# Side-chain changes in a minibinder directed at a bacterial tRNA methyltransferase

The target is a putative bacterial tRNA (cytidine(34)-2'-O)-methyltransferase.

Target sequence: MDFSTAFNIVLVEPRIPQNTGSIARLCGATDTILHLVRPFGFTIDDKHLKRAGLDYWEFVRIHYWDSLDDFLDHTAEDQRFFFTTKTKRLYTGCVFTPGDFLVFGPETRGLPEALLDWYAPQCATLPMSNPNIRSLNLAMSAAIVLYEALRQQHLPA

Starting minibinder: GEREAIEWVYARMVALGGRGLSLDQLVAIFAEAARRLGLDVSEASIRRLVAAKMDVLQVTDEDGKDEKQRERIYYMLRALEREHRREEAARQ

Computed backbone of the complex, before any changes:
Amino acid sequence: MDFSTAFNIVLVEPRIPQNTGSIARLCGATDTILHLVRPFGFTIDDKHLKRAGLDYWEFVRIHYWDSLDDFLDHTAEDQRFFFTTKTKRLYTGCVFTPGDFLVFGPETRGLPEALLDWYAPQCATLPMSNPNIRSLNLAMSAAIVLYEALRQQHLPA
Amino acid sequence: GEREAIEWVYARMVALGGRGLSLDQLVAIFAEAARRLGLDVSEASIRRLVAAKMDVLQVTDEDGKDEKQRERIYYMLRALEREHRREEAARQ
Repeated sequence: MDFSTAFNIVLVEPRIPQNTGSIARLCGATDTILHLVRPFGFTIDDKHLKRAGLDYWEFVRIHYWDSLDDFLDHTAEDQRFFFTTKTKRLYTGCVFTPGDFLVFGPETRGLPEALLDWYAPQCATLPMSNPNIRSLNLAMSAAIVLYEALRQQHLPA
Repeated sequence: GEREAIEWVYARMVALGGRGLSLDQLVAIFAEAARRLGLDVSEASIRRLVAAKMDVLQVTDEDGKDEKQRERIYYMLRALEREHRREEAARQ
């Protein structure tokens, strides 16, 4: 699959199927490629997806990676952006171009600290004005970042 | 294999004082690690990759217990392996 002409949303070890389903719908609506990095916290099959109310799975371009290392080994460092609460660089300060990978960690723990340290120049965050709120829902975060990337490119959804 | 290379690199860094390692010292360490892993990567490529990560590759004063530093060494060895594959493919 050619990743170079679209934006790419990458979910690393997703745990909550409803978030993945919402993001899949987002990707389908925007002609964005969805990447799922194993292991998952749920089973991907027709019965499970129908029970979660996600009938549109077949309309989304989805790529599966066997592991985070598999993803990192086959993608360019300068095209990857890692979204985390553990940095001060705002997502609006990033320049996004088609072919870039917008990478989000598991809902439970986020991306590994050593990974974030190693790729610190590629990390970005979404601002939250209330210090009592530690993070946004994964699907909300993905949508906000994707639409900023689309806005920068003047691309219709 | 790769786990043994990680421990060798870590032990070598600690043996050299564990902090403030120069670019030349780190390049020498990772060049030897690449050779031990059978990776054919030019010194120029090793130097470029190590230089880009100098701030992250420094070992702190913590003796033998720095699991995060072992992970950073792992990421560097993966970068060297990727460079080996890229250079090998370019020769074909």

Nothing here has been measured: the structures and all effects on binding are computed predictions.

1. The first candidate changes binder Met13, which has no steady target contact, to Gln, and binder Tyr74, which hydrogen-bonds to target Asp69 from helix 4, to Arg. The variant is predicted to bind better and becomes the incumbent, the design on which further changes are made. Gln13 stays out of contact, while Arg74 and the binder's Arg78 both gain salt bridges to Asp69. Charge pairing is the likely benefit, although neither change is tested alone.

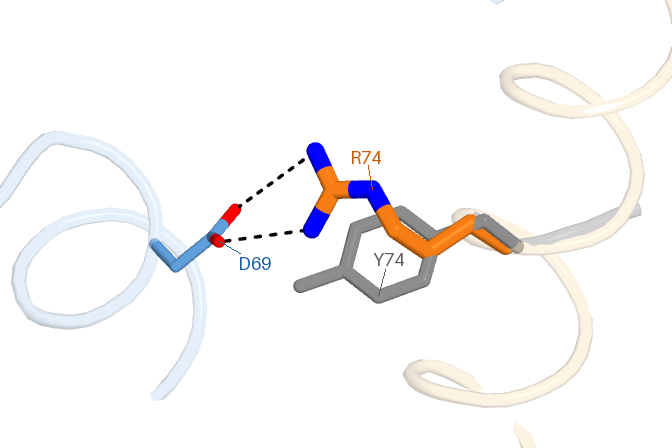
Tyr74 to Arg beside target Asp69, with the old side chain gray, the new one orange and target residues blue. Throughout, dashed lines are the polar contacts of just the one model drawn; the description keeps to bonds found in a majority of the models.

2. Lys68, paired with target Glu113, changes to Glu; Met76, resting on target Trp118, to Ile; and Arg78, paired with target Asp69 and Asp73, to Phe. The binder's modelled hold is far weaker, and the incumbent stays. No reliable bound structure emerges, though removing two positive charges that face acidic residues is a plausible cause.

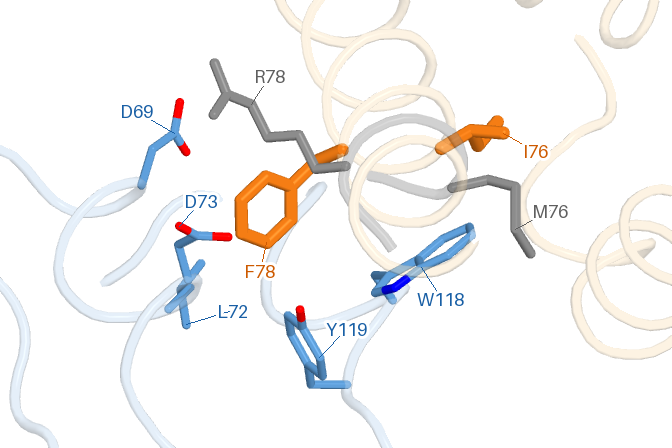
Arg78 to Phe and Met76 to Ile, with target Asp69, Asp73 and Trp118.

3. Lys68 changes to Arg and Arg72 to Asp; the former pairs with target Glu113, while the latter pairs with target Asp117 and lies against Trp118. Compared with the incumbent, this candidate shows a loss of predicted affinity and is set aside. Arg68 shifts to target Ala114 and Asp117, and Asp72 retains only Trp118. A carboxylate near Asp117 may be repelled.

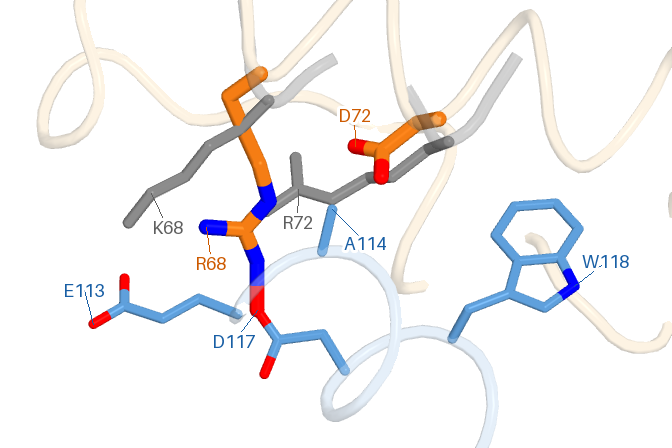
Lys68 to Arg and Arg72 to Asp, with target Glu113, Ala114, Asp117 and Trp118.

4. Glu71, touching target Ala114, changes to Arg; Arg72, on target Asp117 and Trp118, to Met; and Arg82, paired with target Asp73, to Leu. The variant is expected to bind better, and all three changes are kept. Arg71 pairs with target Asp69, Met72 lies across Ala114, Asp117 and Trp118, and Leu82 makes no lasting contact. Binder Lys65 gains a salt bridge to target Glu113, while Lys53 loses its bridge to target Glu77. Nonpolar packing at 72 may outweigh the lost ion pairs, but the contributions cannot be separated.

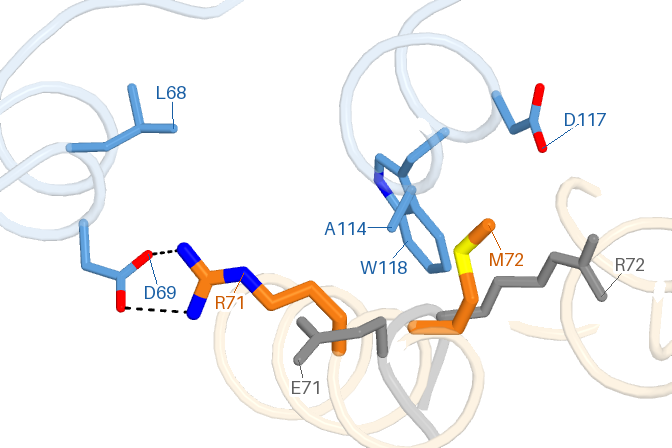
Arg72 to Met and Glu71 to Arg, with target Asp69, Ala114, Asp117 and Trp118.

5. Lys68, now bridging target Glu113 and Asp117, changes to Gln; Met72, on target Ala114, Asp117 and Trp118, to Glu; and Arg74, bridging target Asp69 and Asp73, to Met. The computed hold is much weaker, so the incumbent stands. The binder cannot be placed with confidence, perhaps because every change makes it less positive against an acidic surface.

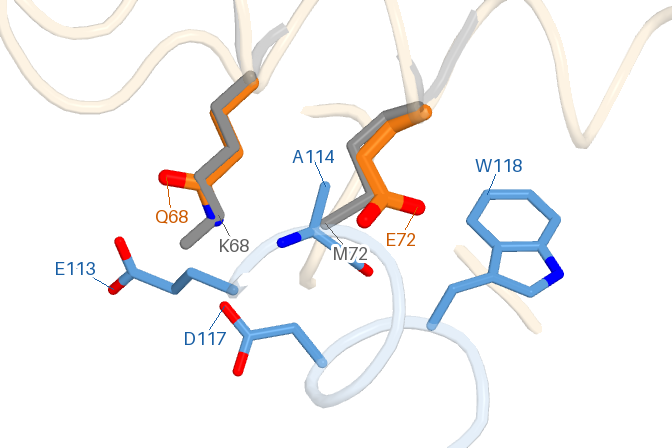
Lys68 to Gln and Met72 to Glu, laid onto the earlier design's pose, with target Glu113, Asp117 and Trp118.

6. Lys65, a loop residue paired with target Glu113, changes to Tyr, and Met72, on target Ala114, Asp117 and Trp118, returns to Arg. Predicted affinity falls far below the incumbent's, and neither change is retained. Without a dependable pose, the lost ion pair and the charge at a packing position both remain possible causes.

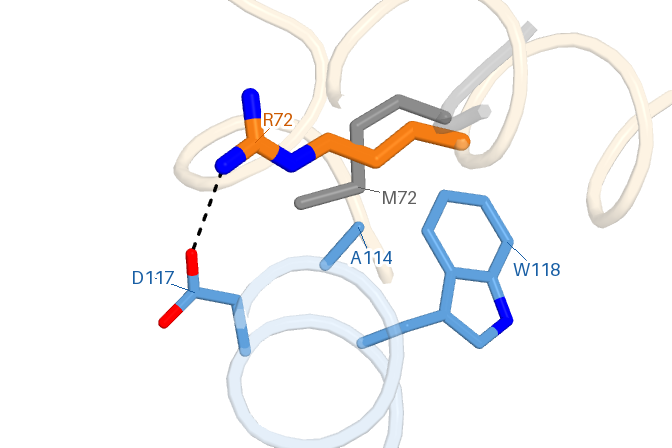
Met72 to Arg, with target Ala114, Asp117 and Trp118.

7. Leu57, touching target Trp118 from helix 3, changes to Tyr; Arg71, on target Asp69 and Ala114, to Lys; and Met72, spanning target Ala114, Asp117 and Trp118, to Gln. This variant is predicted to bind far worse and is dropped. Its placement is uncertain, but a polar amide and a bulkier ring could each disturb the packing around Trp118.

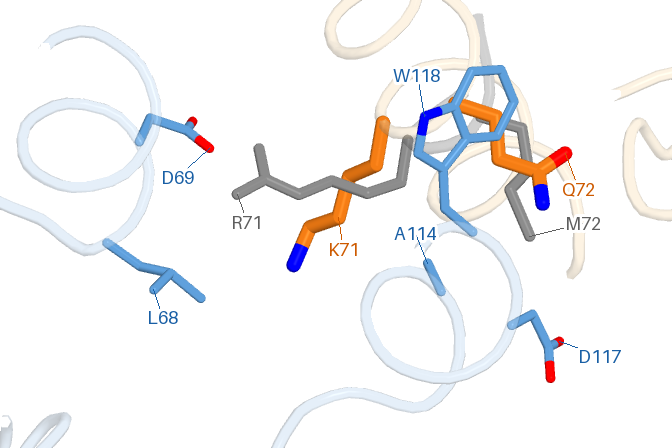
Met72 to Gln and Arg71 to Lys, with target Asp69, Ala114 and Trp118.

8. Lys68, paired with target Glu113 and Asp117, changes to Ala; Arg74, paired with target Asp69 and Asp73, to Lys; and Tyr75, covering target Ala114, Leu115 and Trp118, to Leu. The modelled hold weakens greatly, leaving the incumbent in place. The binder shifts: Ala68 loses contact, Lys74 pairs only with Asp73, and Leu75 meets target Trp118 and Tyr119. Binder Leu57 also leaves Trp118, and Lys65 leaves Glu113. The original side chains probably help fix the position of helix 4.

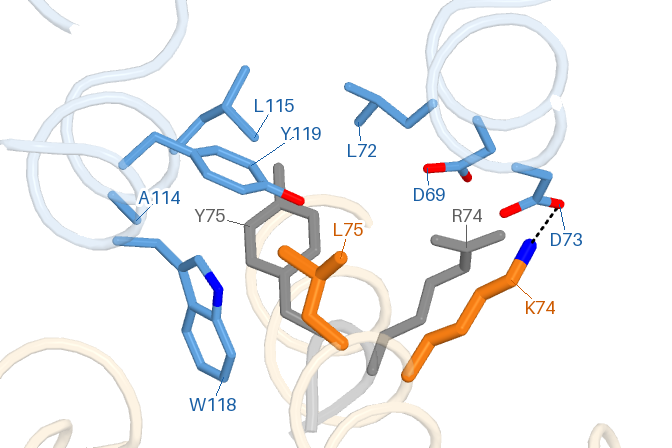
Tyr75 to Leu and Arg74 to Lys, with target Asp69, Asp73, Leu115, Trp118 and Tyr119.

9. Asp61, a loop residue without steady contact, changes to Glu; Lys65, paired with target Glu113, to Glu; and Arg71, on target Asp69 and Ala114, to Tyr. Relative to the incumbent, the candidate loses predicted affinity and is discarded. Neither glutamate engages the target, and Tyr71 keeps only Ala114. The lost salt bridges and more negative overall charge may be responsible.

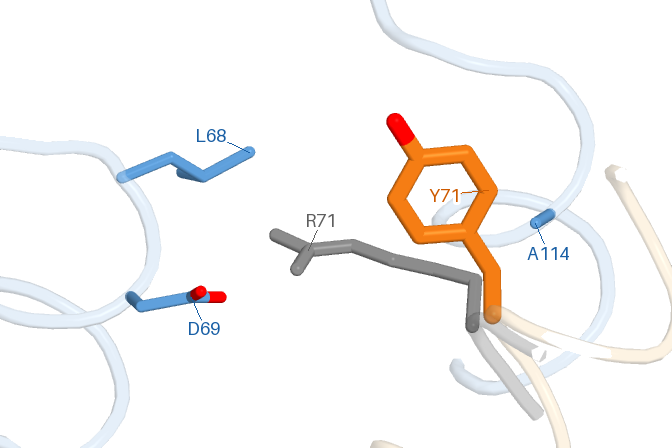
Arg71 to Tyr, with target Leu68, Asp69 and Ala114.

10. Met72, in contact with target Ala114, Asp117 and Trp118, changes to Ile. The variant is computed to bind better and becomes the incumbent. Ile72 touches only Ala114 and Trp118, so the gain, attributable here to one change, involves no new partner. A branched, less flexible side chain may fit this nonpolar patch more snugly and lose less freedom on binding.

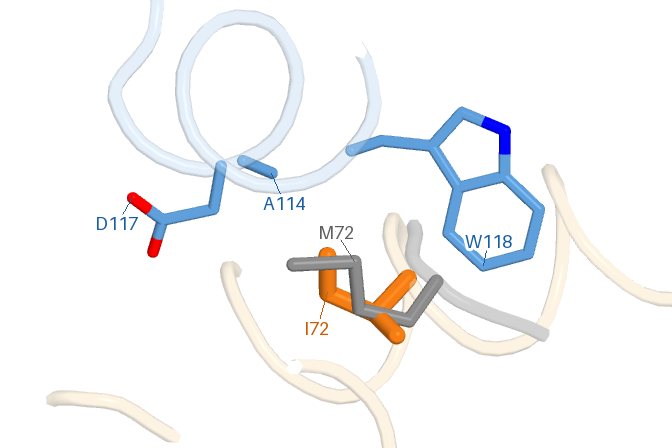
Met72 to Ile, with target Ala114, Asp117 and Trp118.

11. Lys53, which lies against target Trp118 and hydrogen-bonds to its backbone, changes to Ala, and Ile72, on target Ala114 and Trp118, to Ser. The predicted hold is far weaker, and both changes are rejected. No trustworthy complex is obtained; the shorter side chains would presumably leave Trp118 poorly covered.

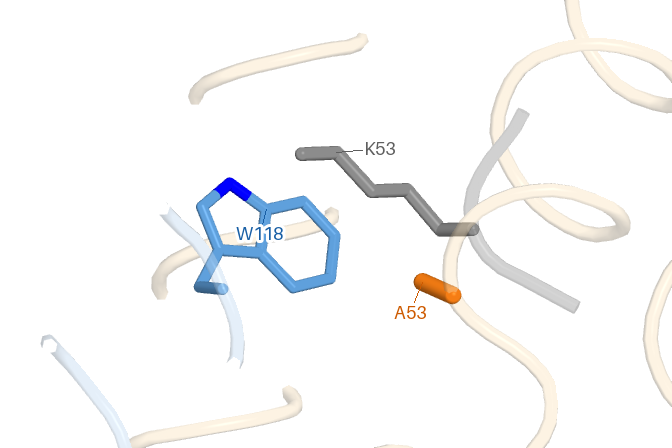
Lys53 to Ala, with target Trp118.

12. Tyr75, against target Leu72, Ala114, Leu115 and Trp118, changes to Glu, and Arg78, paired with target Asp73, to Ala. The candidate shows a large loss of computed affinity against the incumbent, which remains. Its bound arrangement is unresolved, but placing a charge against nonpolar residues while removing a salt bridge is probably costly.

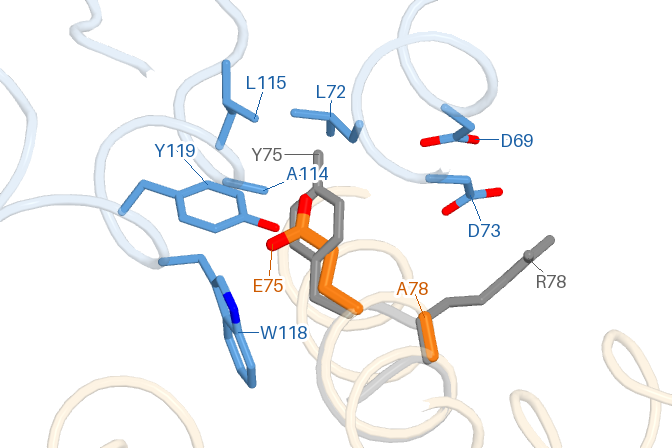
Tyr75 to Glu and Arg78 to Ala, laid onto the earlier design's pose, with target Leu72, Asp73, Leu115 and Trp118.

13. Lys53, hydrogen-bonded to target Trp118, changes to Leu; Val56, touching target Asp117 and Trp118, to Gly; and Glu62, without steady contact, to Asp. The variant is expected to bind much worse and is dropped. It has no convincing pose to inspect. Leucine cannot supply the side-chain hydrogen bond, and glycine may both remove packing and loosen helix 3.

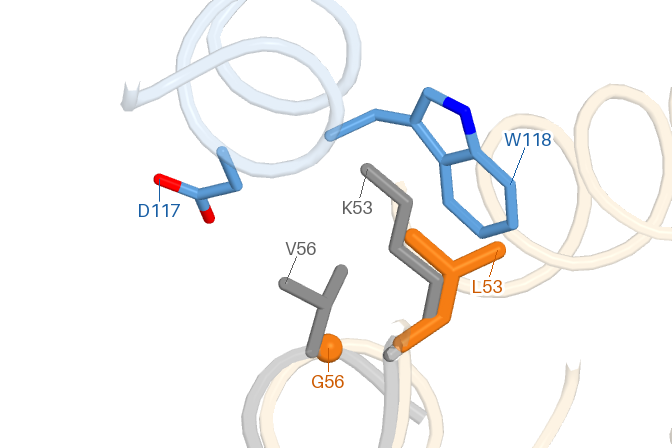
Lys53 to Leu and Val56 to Gly, laid onto the earlier design's pose, with target Asp117 and Trp118.

14. Gly20, a loop residue with no lasting target contact, changes to Ala. The modelled hold is essentially unchanged, and the incumbent keeps its glycine. Ala20 also finds no partner, which probably explains why the added methyl group matters so little.

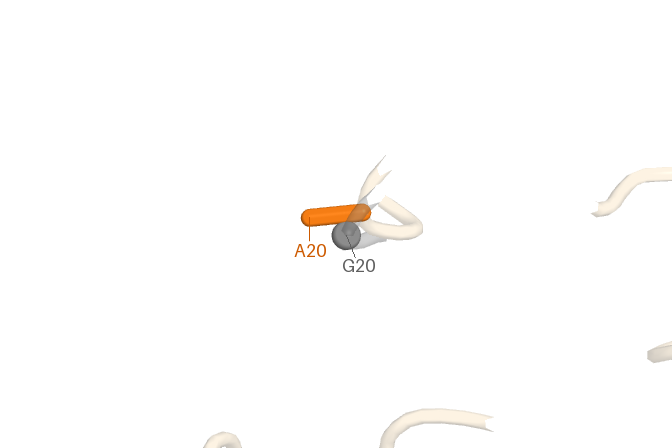
Gly20 to Ala, with no target residue near enough to be drawn.

15. Val59, a loop residue without steady contact, changes to Ile; Arg71, now touching only target Ala114, to Glu; and Leu82, also out of contact, to His. Compared with the incumbent, the candidate gains predicted affinity, and all three changes carry forward. His82 rests against target Asp73 and hydrogen-bonds to it, Glu71 only grazes Ala114, and Ile59 stays unengaged. Binder Arg78 takes over from Arg74 in packing against target Asp69. The new hydrogen bond may contribute, though its effect is not isolated.

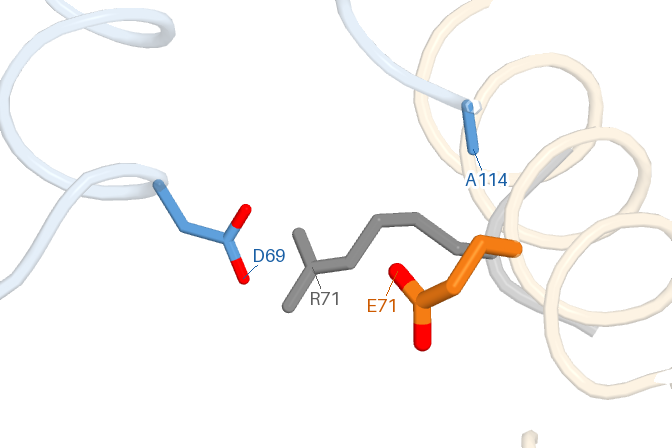
Arg71 to Glu, with target Asp69 and Ala114.

16. Ile72, seated on target Ala114 and Trp118, changes to Arg. The variant is predicted to bind far worse and is not kept. Arg72 pairs with target Asp117 but gives up both packing contacts. Binder Lys68 loses its contact with Ala114 and its bridge to Asp117, although Leu57 regains Trp118. Arginine appears to sacrifice nonpolar packing to compete for an acid that already has a partner.

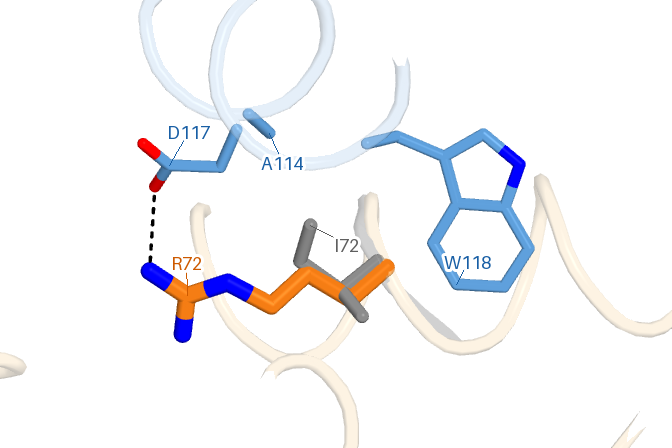
Ile72 to Arg, with target Ala114, Asp117 and Trp118.

The best design overall is candidate 15, which has a confidently modelled interface and is predicted to bind far better than the start. Its net changes are Met13 to Gln, Val59 to Ile, Arg72 to Ile, Tyr74 to Arg and Arg82 to His.

Final sequence: GEREAIEWVYARQVALGGRGLSLDQLVAIFAEAARRLGLDVSEASIRRLVAAKMDVLQITDEDGKDEKQREIIRYMLRALEHEHRREEAARQ

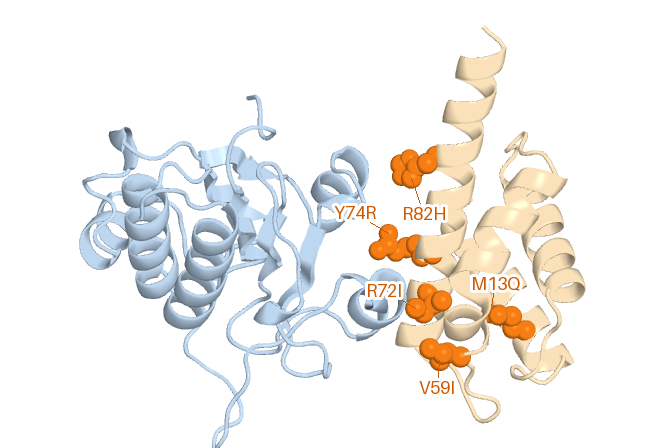
The final complex, with the target pale blue, the binder pale orange and side chains that differ from the start as orange spheres.

The predictions favor a binder that surrounds target Trp118 with nonpolar surface, supplied by Ile72, Tyr75 and Met76 on helix 4 and by Val56 and Lys53 on helix 3, the lysine also hydrogen-bonding to the target backbone. The evidence is clearest at binder position 72, where isoleucine is preferred to methionine and strongly preferred to arginine. Support for the other positions comes from their contacts and from combined changes.

Around this core, the predictions favor positive or hydrogen-bonding side chains: Lys68 for target Glu113 and Asp117, Arg74 for target Asp69, and Arg78 and His82 for target Asp73. Binder position 71 appears to tolerate either charge. They disfavor polar or charged residues at 72, and combinations that shrink the side chains around Trp118 or remove positive charge from binder positions 65, 68, 74 and 78.